Designing a minibinder for a nucleotidyltransferase domain-containing protein

The target is a nucleotidyltransferase domain-containing protein from Actinomycetota.

Target sequence: MRRIKSSGSAKIISLDTKALREELEKMAGQLADQRDEVKAVYLIGSLARGDHTGFSDADILIILRDSDLNPIERIRTYIPYFDLPVGVDLLVYCDDEFNEILAQGNPMVEKMIRERQQLA

Starting minibinder sequence: QPPFNRTVNVDIDFGKDIPPGGEEALQIQIPRDPDDPDDVLILNVNVRVDEDDGSVSMDVRQDQPDIDVRYTASVSRDDDGRVHVDLRVQ

The two are predicted to dock like this:
């Protein structure tokens, strides 16, 4: 997945992006299978855009049909599904929350829609 | 920022580490000054091998615009399918 190599005085940190995407798809599938409230799981951020580095984290967007959980409880509930040797940043919205922010013209949400790749 | 005052050759042999359809993202960290651990040149490289014809491509980016450095980079894939990156930084 991620490896550290040397070449002379240079340090090289490498990330197998195909392997990472495959593992993320597996984990997202397990999450969607085990949690009925999950509507969709997306890859976003630099990995989705393709401008990532050997040091990049995985940015994951989860859309829920609905939820009684607050944002902290959502992270605690869903982060265990993504146990990886790379960093994982998790954004969790209910569908109506996400659509409301989008309707307000939020540029971050507009960017997420353009770049997202569905994992589950 | 002072100019990068070293010549460093980085030779990376992937062998069979990047199969057809594969992608490897590299962050290459090159010390500018061995006595200052914060003084590192960073080059980011993405290498891809085409799934259909096995051709190799590479993209190199520098995220530190204040460091005056020149680099030349090449990537090749030989008849055995081994991928090799040669990067000269000056």
């Amino acid at each position: 997945m991620r490896r550290i190599k040397s070449s002379g005085s240079a340090k090289i940190i490498s990330l197998d992006t195909k392997a990472l995407r495959e593992e993320l798809e597996k984990m997202a599938g397990q999450l969607a299978d085990q949690r009925d409230e999950v509507k969709a799981v997306y890859l976003i951020g630099s990995l989705a855009r393709g401008d990532h580095t050997g040091f990049s984290d995985a940015d994951i967007l989860i859309i829920l049909r609905d939820s009684d959980l607050n944002p902290i409880e959502r992270i605690r509930t869903y982060i265990p599904y993504f146990d990886l040797p790379v960093g994982v940043d998790l954004l969790v919205y209910c569908d109506d929350e996400f659509n409301e922010i989008l309707a307000q013209g939020n540029p971050m949400v507009e960017k997420m829609i353009r770049e997202r790749q569905q994992l589950a | 920022q002072p100019p990068f005052n070293r010549t460093v050759n980085v030779d990376i042999d992937f062998g069979k580490d990047i199969p057809p359809g594969g992608e490897e993202a590299l962050q290459i960290q090159i010390p500018r000054d061995p006595d200052d651990p914060d003084d590192v040149l960073i080059l980011n490289v993405n290498v891809r091998v085409d799934e259909d014809d096995g051709s190799v491509s590479m993209d190199v980016r520098q995220d530190q615009p204040d460091i005056d450095v020149r680099y030349t980079a090449s990537v090749s894939r030989d008849d055995d399918g081994r991928v090799h990156v040669d990067l000269r930084v000056q």

Every structure and binding outcome here is a computational prediction, not a measurement.

1. Would a variant with E23S and R48K be predicted to bind less well than the starting design? The binder's E23, in its second strand, pairs backbones with and packs against the target's T17, forms a salt bridge with R21 and hydrogen-bonds to H52. The binder's R48, in the third strand, only grazes the target's G50. Yes, far less well, and no reliable pose emerges. Serine is short and uncharged, so losing the salt bridge is a plausible cause, though R48K may contribute.

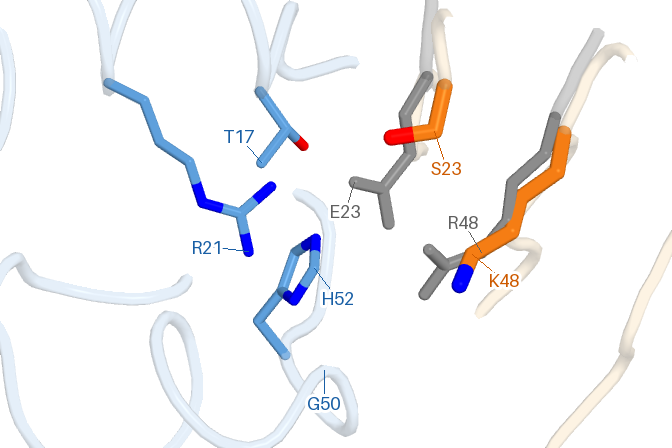
E23S and R48K, overlaid on the earlier design's pose, with old side chains in gray, new ones in orange and the target's T17, R21, G50 and H52 in blue. Each close-up shows one of several predicted models, with close polar atoms joined by dashes; the description keeps to bonds found in a majority of the models.

2. If we introduce D13E and E23Q, does predicted binding go down? The binder's D13 lies in a loop and brushes the target's K5, while E23 holds T17, R21 and H52. Yes, it drops steeply, and the binder cannot be placed with confidence. Glutamine has nearly the shape of glutamate without its charge, which suggests that the charge matters, although D13E comes with it.

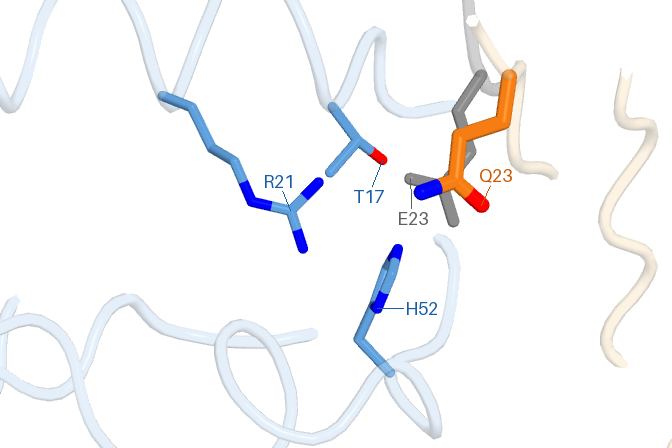
E23Q, overlaid on the earlier design's pose, near the target's T17, R21 and H52.

3. Should we expect E23Y with I28W to enhance affinity, reduce it or leave it alone? Both positions lie in the binder's second strand, E23 by the target's R21 and I28 against the target's I12. The pair is predicted to reduce affinity greatly, with no trustworthy pose. Tyrosine cannot replace the salt bridge, and tryptophan may be too bulky for its place.

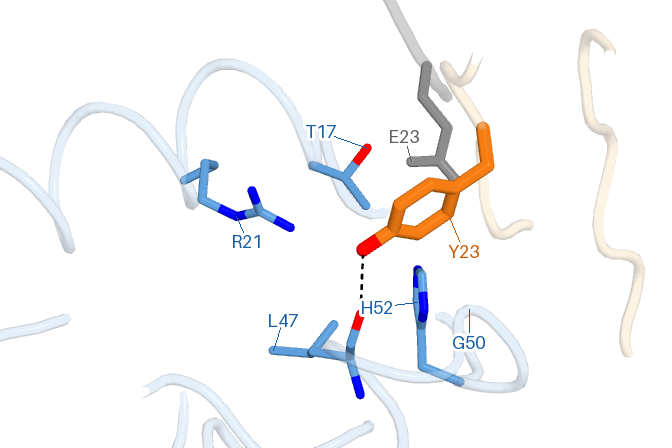
E23Y with the target's T17, R21, L47, G50 and H52.

4. Is this binder improved by D17A and G22T? Its loop residue D17 has no steady target contact, and G22, in the second strand, lightly touches the target's K18. It appears not; predicted binding worsens. A17 stays clear of the target, and T22 grazes D16 and K18. The binder's E23 gains a backbone hydrogen bond to T17, while its E24 stops packing on S14. These small changes do not explain the result well.

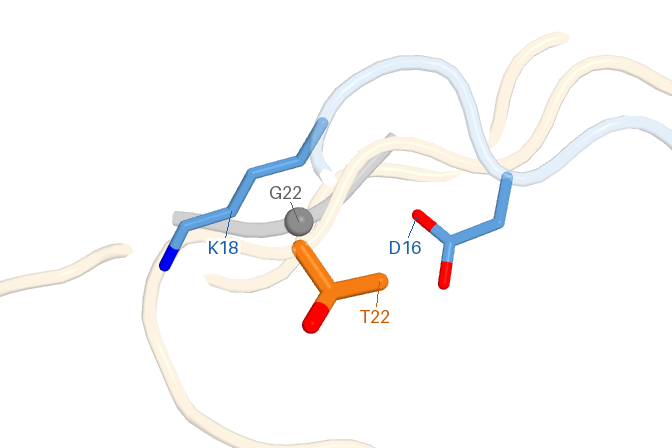
G22T beside the target's D16 and K18.

5. Is the target predicted to be bound less tightly after E23Q and A25T? Alongside E23 and its salt bridge, the binder's A25 pairs backbones with the target's L15 and packs against T53. Yes, much less tightly in the prediction, which settles on no dependable pose. The charge at position 23 is gone again, and a branched threonine may crowd the space that alanine fills.

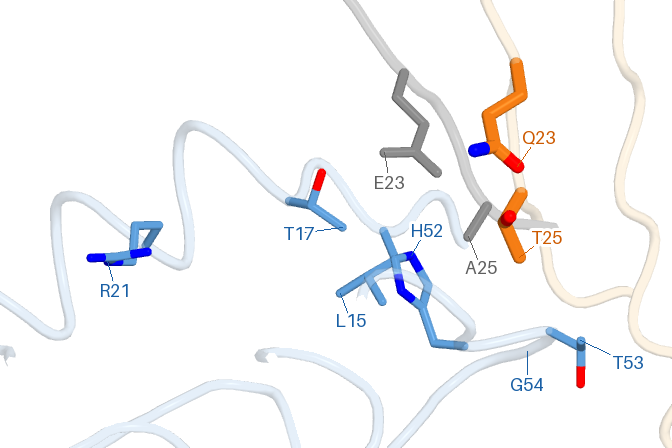
A25T and E23Q with the target's L15, T17, R21, H52, T53 and G54.

6. Would the variant with D17E and A25L be expected to bind less well? The binder's D17 makes no lasting contact, and A25 sits against the target's L15 and T53. Yes, far less well, and its pose is uncertain. This time E23 is intact and the loop substitution is conservative, so suspicion falls on leucine, which may be too large to let the strands pair.

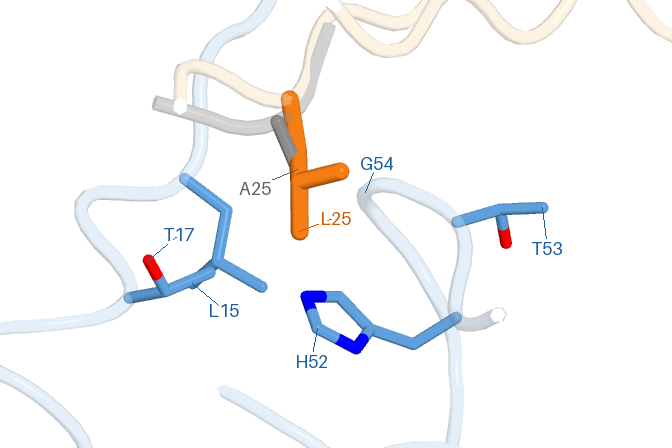
A25L with the target's L15, T17, H52, T53 and G54.

7. If we introduce V10K and E23K, does computed binding go down? The binder's V10, in the first strand, packs against the target's A10, and E23 is the partner of R21. Yes, it falls sharply, leaving no credible pose. Lysine at 23 would set a positive charge beside arginine, and lysine at 10 puts a charge into a nonpolar contact. Either could do harm.

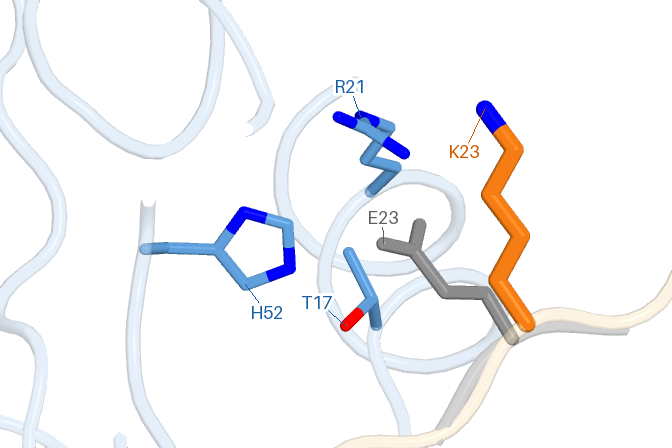
E23K, overlaid on the earlier design's pose, near the target's T17, R21 and H52.

8. Are I28M and I30W together predicted to be affinity-enhancing, affinity-reducing or neutral? In the binder's second strand, I28 rests on the target's I12 and I30 just reaches A10. They are predicted to be neutral, so the starting design stays the best so far. W30 packs against S9 and A10, but M28 only skims K11 and I12. The binder's D11 loses its backbone hydrogen bond to S7, and P31 its packing on S9. Gains and losses seem to cancel.

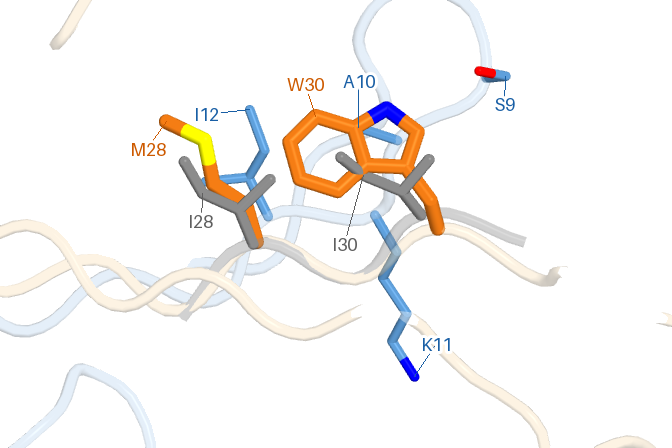
I28M and I30W with the target's S9, A10, K11 and I12.

9. Is this binder improved by E24Q and R48Q? Its E24, in the second strand, forms a salt bridge with the target's R3, hydrogen-bonds to S14 and packs against S14 and D16, close to the negative charge of D16. Its R48 grazes G50. It appears so; predicted binding improves, and both substitutions are carried forward. Q24 keeps only the packing on D16, and Q48 has no steady contact. Relief of repulsion from D16 is one possible reason, but removing the arginine could matter as much.

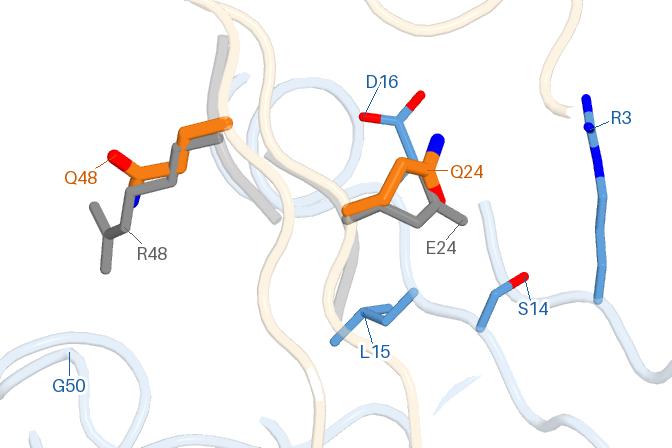
E24Q and R48Q with the target's R3, S14, L15, D16 and G50.

10. Is the target expected to be bound less tightly after P20K and Q27S? The binder's loop residue P20 brushes the target's K18, and Q27, in the second strand, pairs backbones with I13 and packs against F55. No, it is predicted to be bound more tightly, and this becomes the best design so far. K20 still only brushes K18. S27 keeps both contacts and adds a hydrogen bond to the backbone of G54, while the binder's D13 gains a backbone hydrogen bond to K5. A short hydroxyl side chain seems to suit this target loop, though P20K may share the credit.

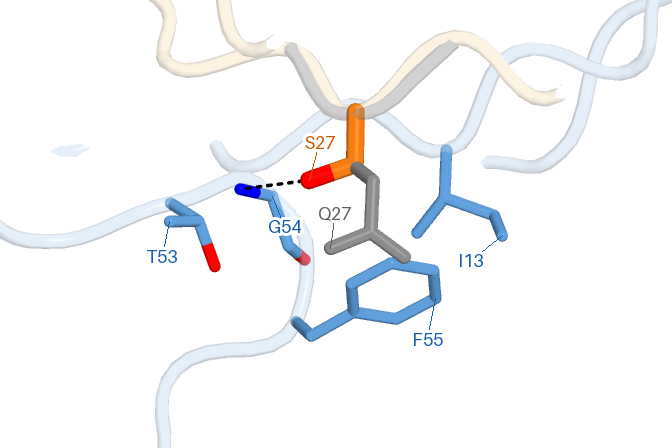
Q27S with the target's I13, T53, G54 and F55.

11. Would a variant with Q24E and N46H be predicted to bind less well than the best design so far? The binder's Q24 packs against the target's D16, and N46, in the third strand, lightly touches H52. No, about as well, and neither substitution is kept. E24 hydrogen-bonds to S14 and packs against L15 and D16, again near a like charge. H46 packs on H52 and hydrogen-bonds to its backbone. Backbone bonds around the first strand also rearrange: the binder's N9 takes the target's S7 from D11, and D11 takes K5 from D13. The added contacts bring no evident net benefit.

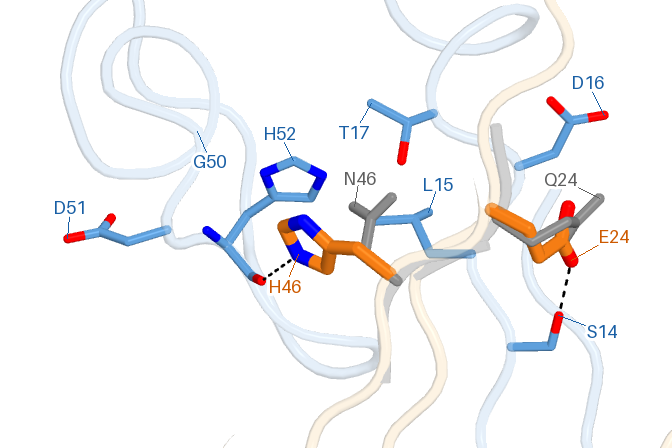
Q24E and N46H with the target's S14 to T17 and G50 to H52.

12. If we introduce Q29N and R61E, does modelled binding go down? The binder's Q29, in the second strand, pairs backbones with the target's K11 and packs against F55. Its R61, in the fourth strand, now only grazes G50 and D51. Yes, it drops a long way, and the pose shifts. N29 keeps both contacts, whereas E61 has no steady contact. A negative charge near the target's D51 may be unwelcome, though the shorter side chain at 29 is not cleared.

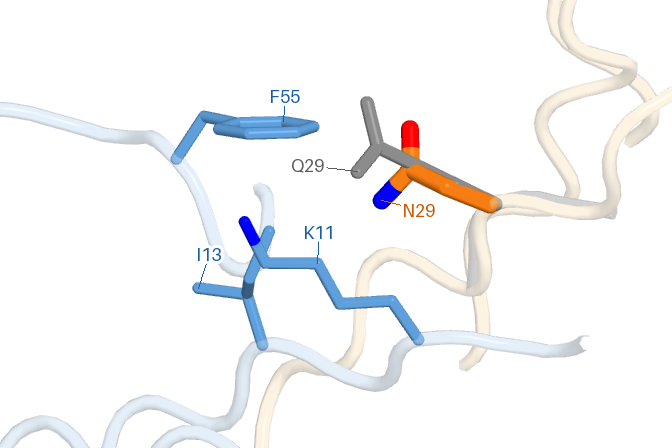
Q29N with the target's K11, I13 and F55.

13. Do G22Q and Q29I enhance computed affinity, reduce it or leave it unchanged? The binder's G22 skims the target's K18, and Q29 meets K11 and F55. The predicted effect is neutral, and the pair is set aside. Q22 packs against K18, while I29 keeps the backbone pairing and packs against K11, I13 and F55. The first strand's hydrogen bonds rearrange as in round 11. Position 29 evidently accepts a hydrophobic side chain, but more packing need not mean a better prediction.

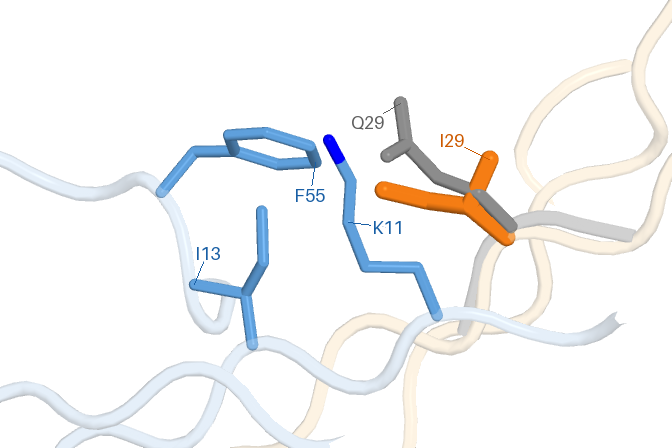
Q29I with the target's K11, I13 and F55.

14. Is this binder improved by I12E and R61H? The binder's I12, in the first strand, packs against the target's own I12, and R61 lies at the edge of G50 and D51. It appears not; predicted binding worsens. E12 forms salt bridges with the target's R3 and K5, and H61 has no steady contact. Polar contacts are traded nearby, and the binder's L26 stops packing on the target's I12. The new salt bridges may not repay the loss of hydrophobic cover there, or the arginine may be missed.

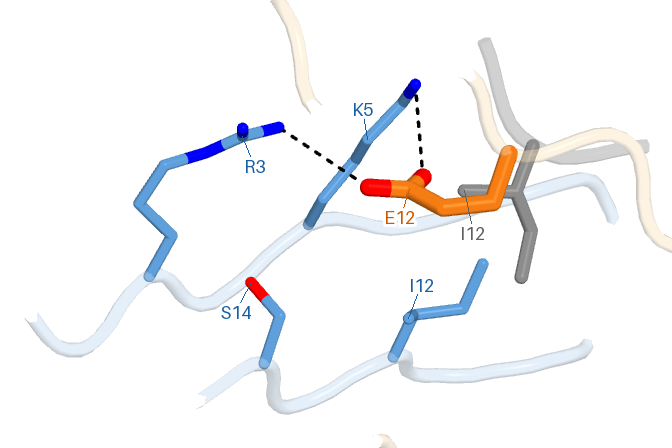
The binder's I12E with the target's R3, K5, I12 and S14.

15. Is the target predicted to be bound less tightly after A25V and L26N? The binder's A25 pairs with the target's L15 and packs against T53, and L26 lies across I12 and S14. Yes, far less tightly, according to the prediction. V25 packs against H52 and T53 but loses the backbone pairing with L15. N26 retains only I12, and the binder's D13 loses its bond to K5. As in rounds 5 and 6, a larger residue at 25 may push the strands apart, and asparagine is a poor hydrophobic partner for isoleucine.

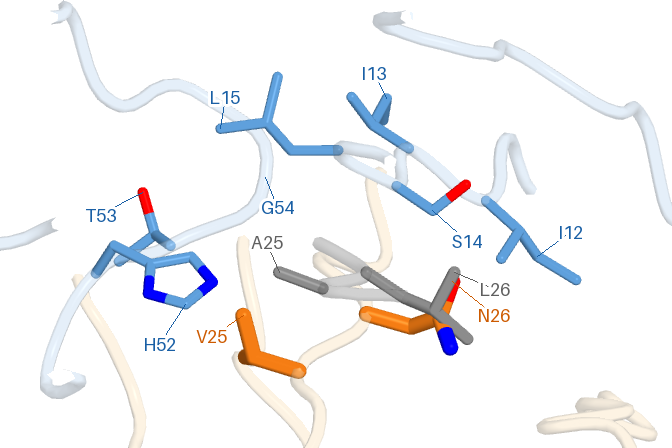
A25V and L26N with the target's I12 to L15 and H52 to G54.

16. Would the variant with I18E and Q24E be expected to bind less well? The binder's loop residue I18 has no steady contact, and Q24 rests on the target's D16. No, it is predicted to bind better, and both substitutions are carried forward. E18 makes no steady contact either. E24 hydrogen-bonds to S14 and packs against L15 and D16, and the first strand's bonds rearrange as in round 11. Position 24 has now changed in both directions in improved designs, so repulsion from D16 looks insufficient to explain round 9. The difference from round 11 lies in I18E or the absence of N46H, and the contacts do not say which.

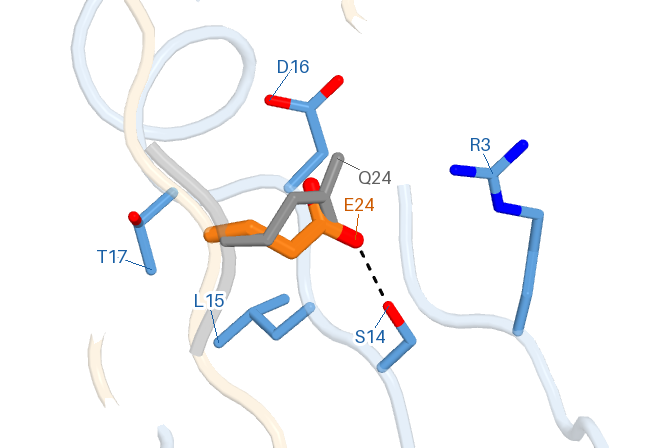
Q24E with the target's R3, S14, L15, D16 and T17.

17. If we introduce R6K and E24D, does predicted binding go down? The binder's R6, in the first strand, grazes the target's S9, and E24 meets S14, L15 and D16. Yes, it drops. K6 still grazes S9. D24 keeps the hydrogen bond to S14 and the like charge near D16, but loses its packing. The neighboring E23 also gives up some hydrogen bonding to T17 and its packing on K18. Aspartate is probably too short here, though R6K may play a part.

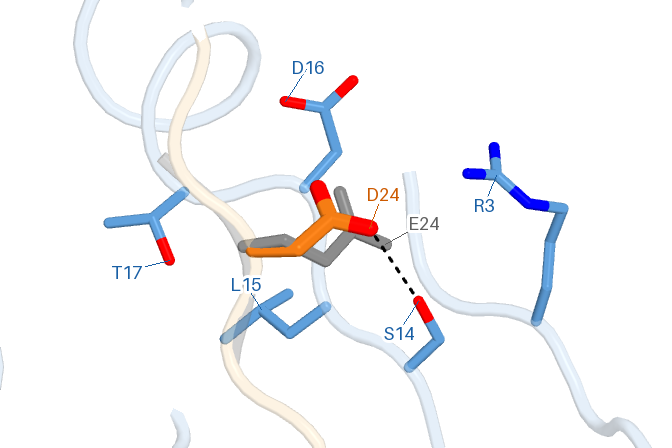
E24D with the target's R3, S14, L15, D16 and T17.

18. Should we expect G21I with E23F to be affinity-enhancing, affinity-reducing or neutral? The binder's loop residue G21 brushes the target's K18. Its E23 pairs backbones with and packs against T17 and K18, hydrogen-bonds to T17 and forms the salt bridge with R21. The pair is predicted to be strongly affinity-reducing. I21 packs against K18, and F23 keeps its backbone bonds to T17 while packing against T17, G50 and H52. But the salt bridge, the side-chain hydrogen bond and the pairing with K18 are gone, and aromatic packing seems a poor replacement.

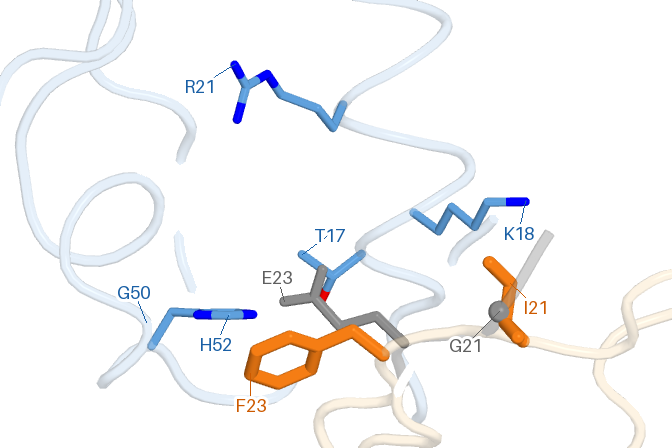
E23F and G21I with the target's T17, K18, R21, G50 and H52.

The best design overall comes from round 16. It carries I18E, P20K, Q27S and R48Q, with position 24 back to glutamate, and is predicted to bind far better than the start, through a confidently modelled interface.

Final sequence: QPPFNRTVNVDIDFGKDEPKGGEEALSIQIPRDPDDPDDVLILNVNVQVDEDDGSVSMDVRQDQPDIDVRYTASVSRDDDGRVHVDLRVQ

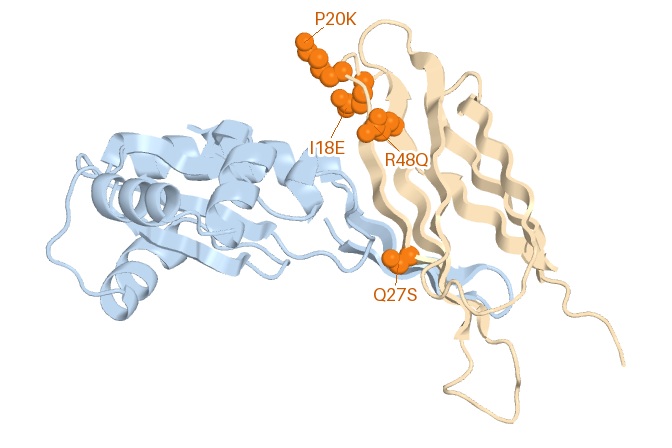
The final complex, with the target in pale blue, the binder in pale orange and side chains that differ from the start as orange spheres.

What does this target want from a binder? The predictions favor a strand that pairs with the target's backbone from K11 to K18, through binder positions 23, 25, 27 and 29. They favor glutamate at 23 to meet R21, alanine at 25 against T53, and serine at 27 to reach G54 and F55. Position 29 accepts glutamine or isoleucine, and position 24 glutamate or glutamine. Hydrophobic binder residues at 10, 26 and 28 cover the target's I12, the first strand adds backbone bonds to K5 and S7, and the binder's N44, N46 and R61 meet the target's loop from G50 to T53.

The predictions argue most consistently against replacing E23 or enlarging A25. They also discourage aspartate at 24, polar residues at 12 or 26, and giving up R61. Because every round changes two residues, each of these preferences remains an inference.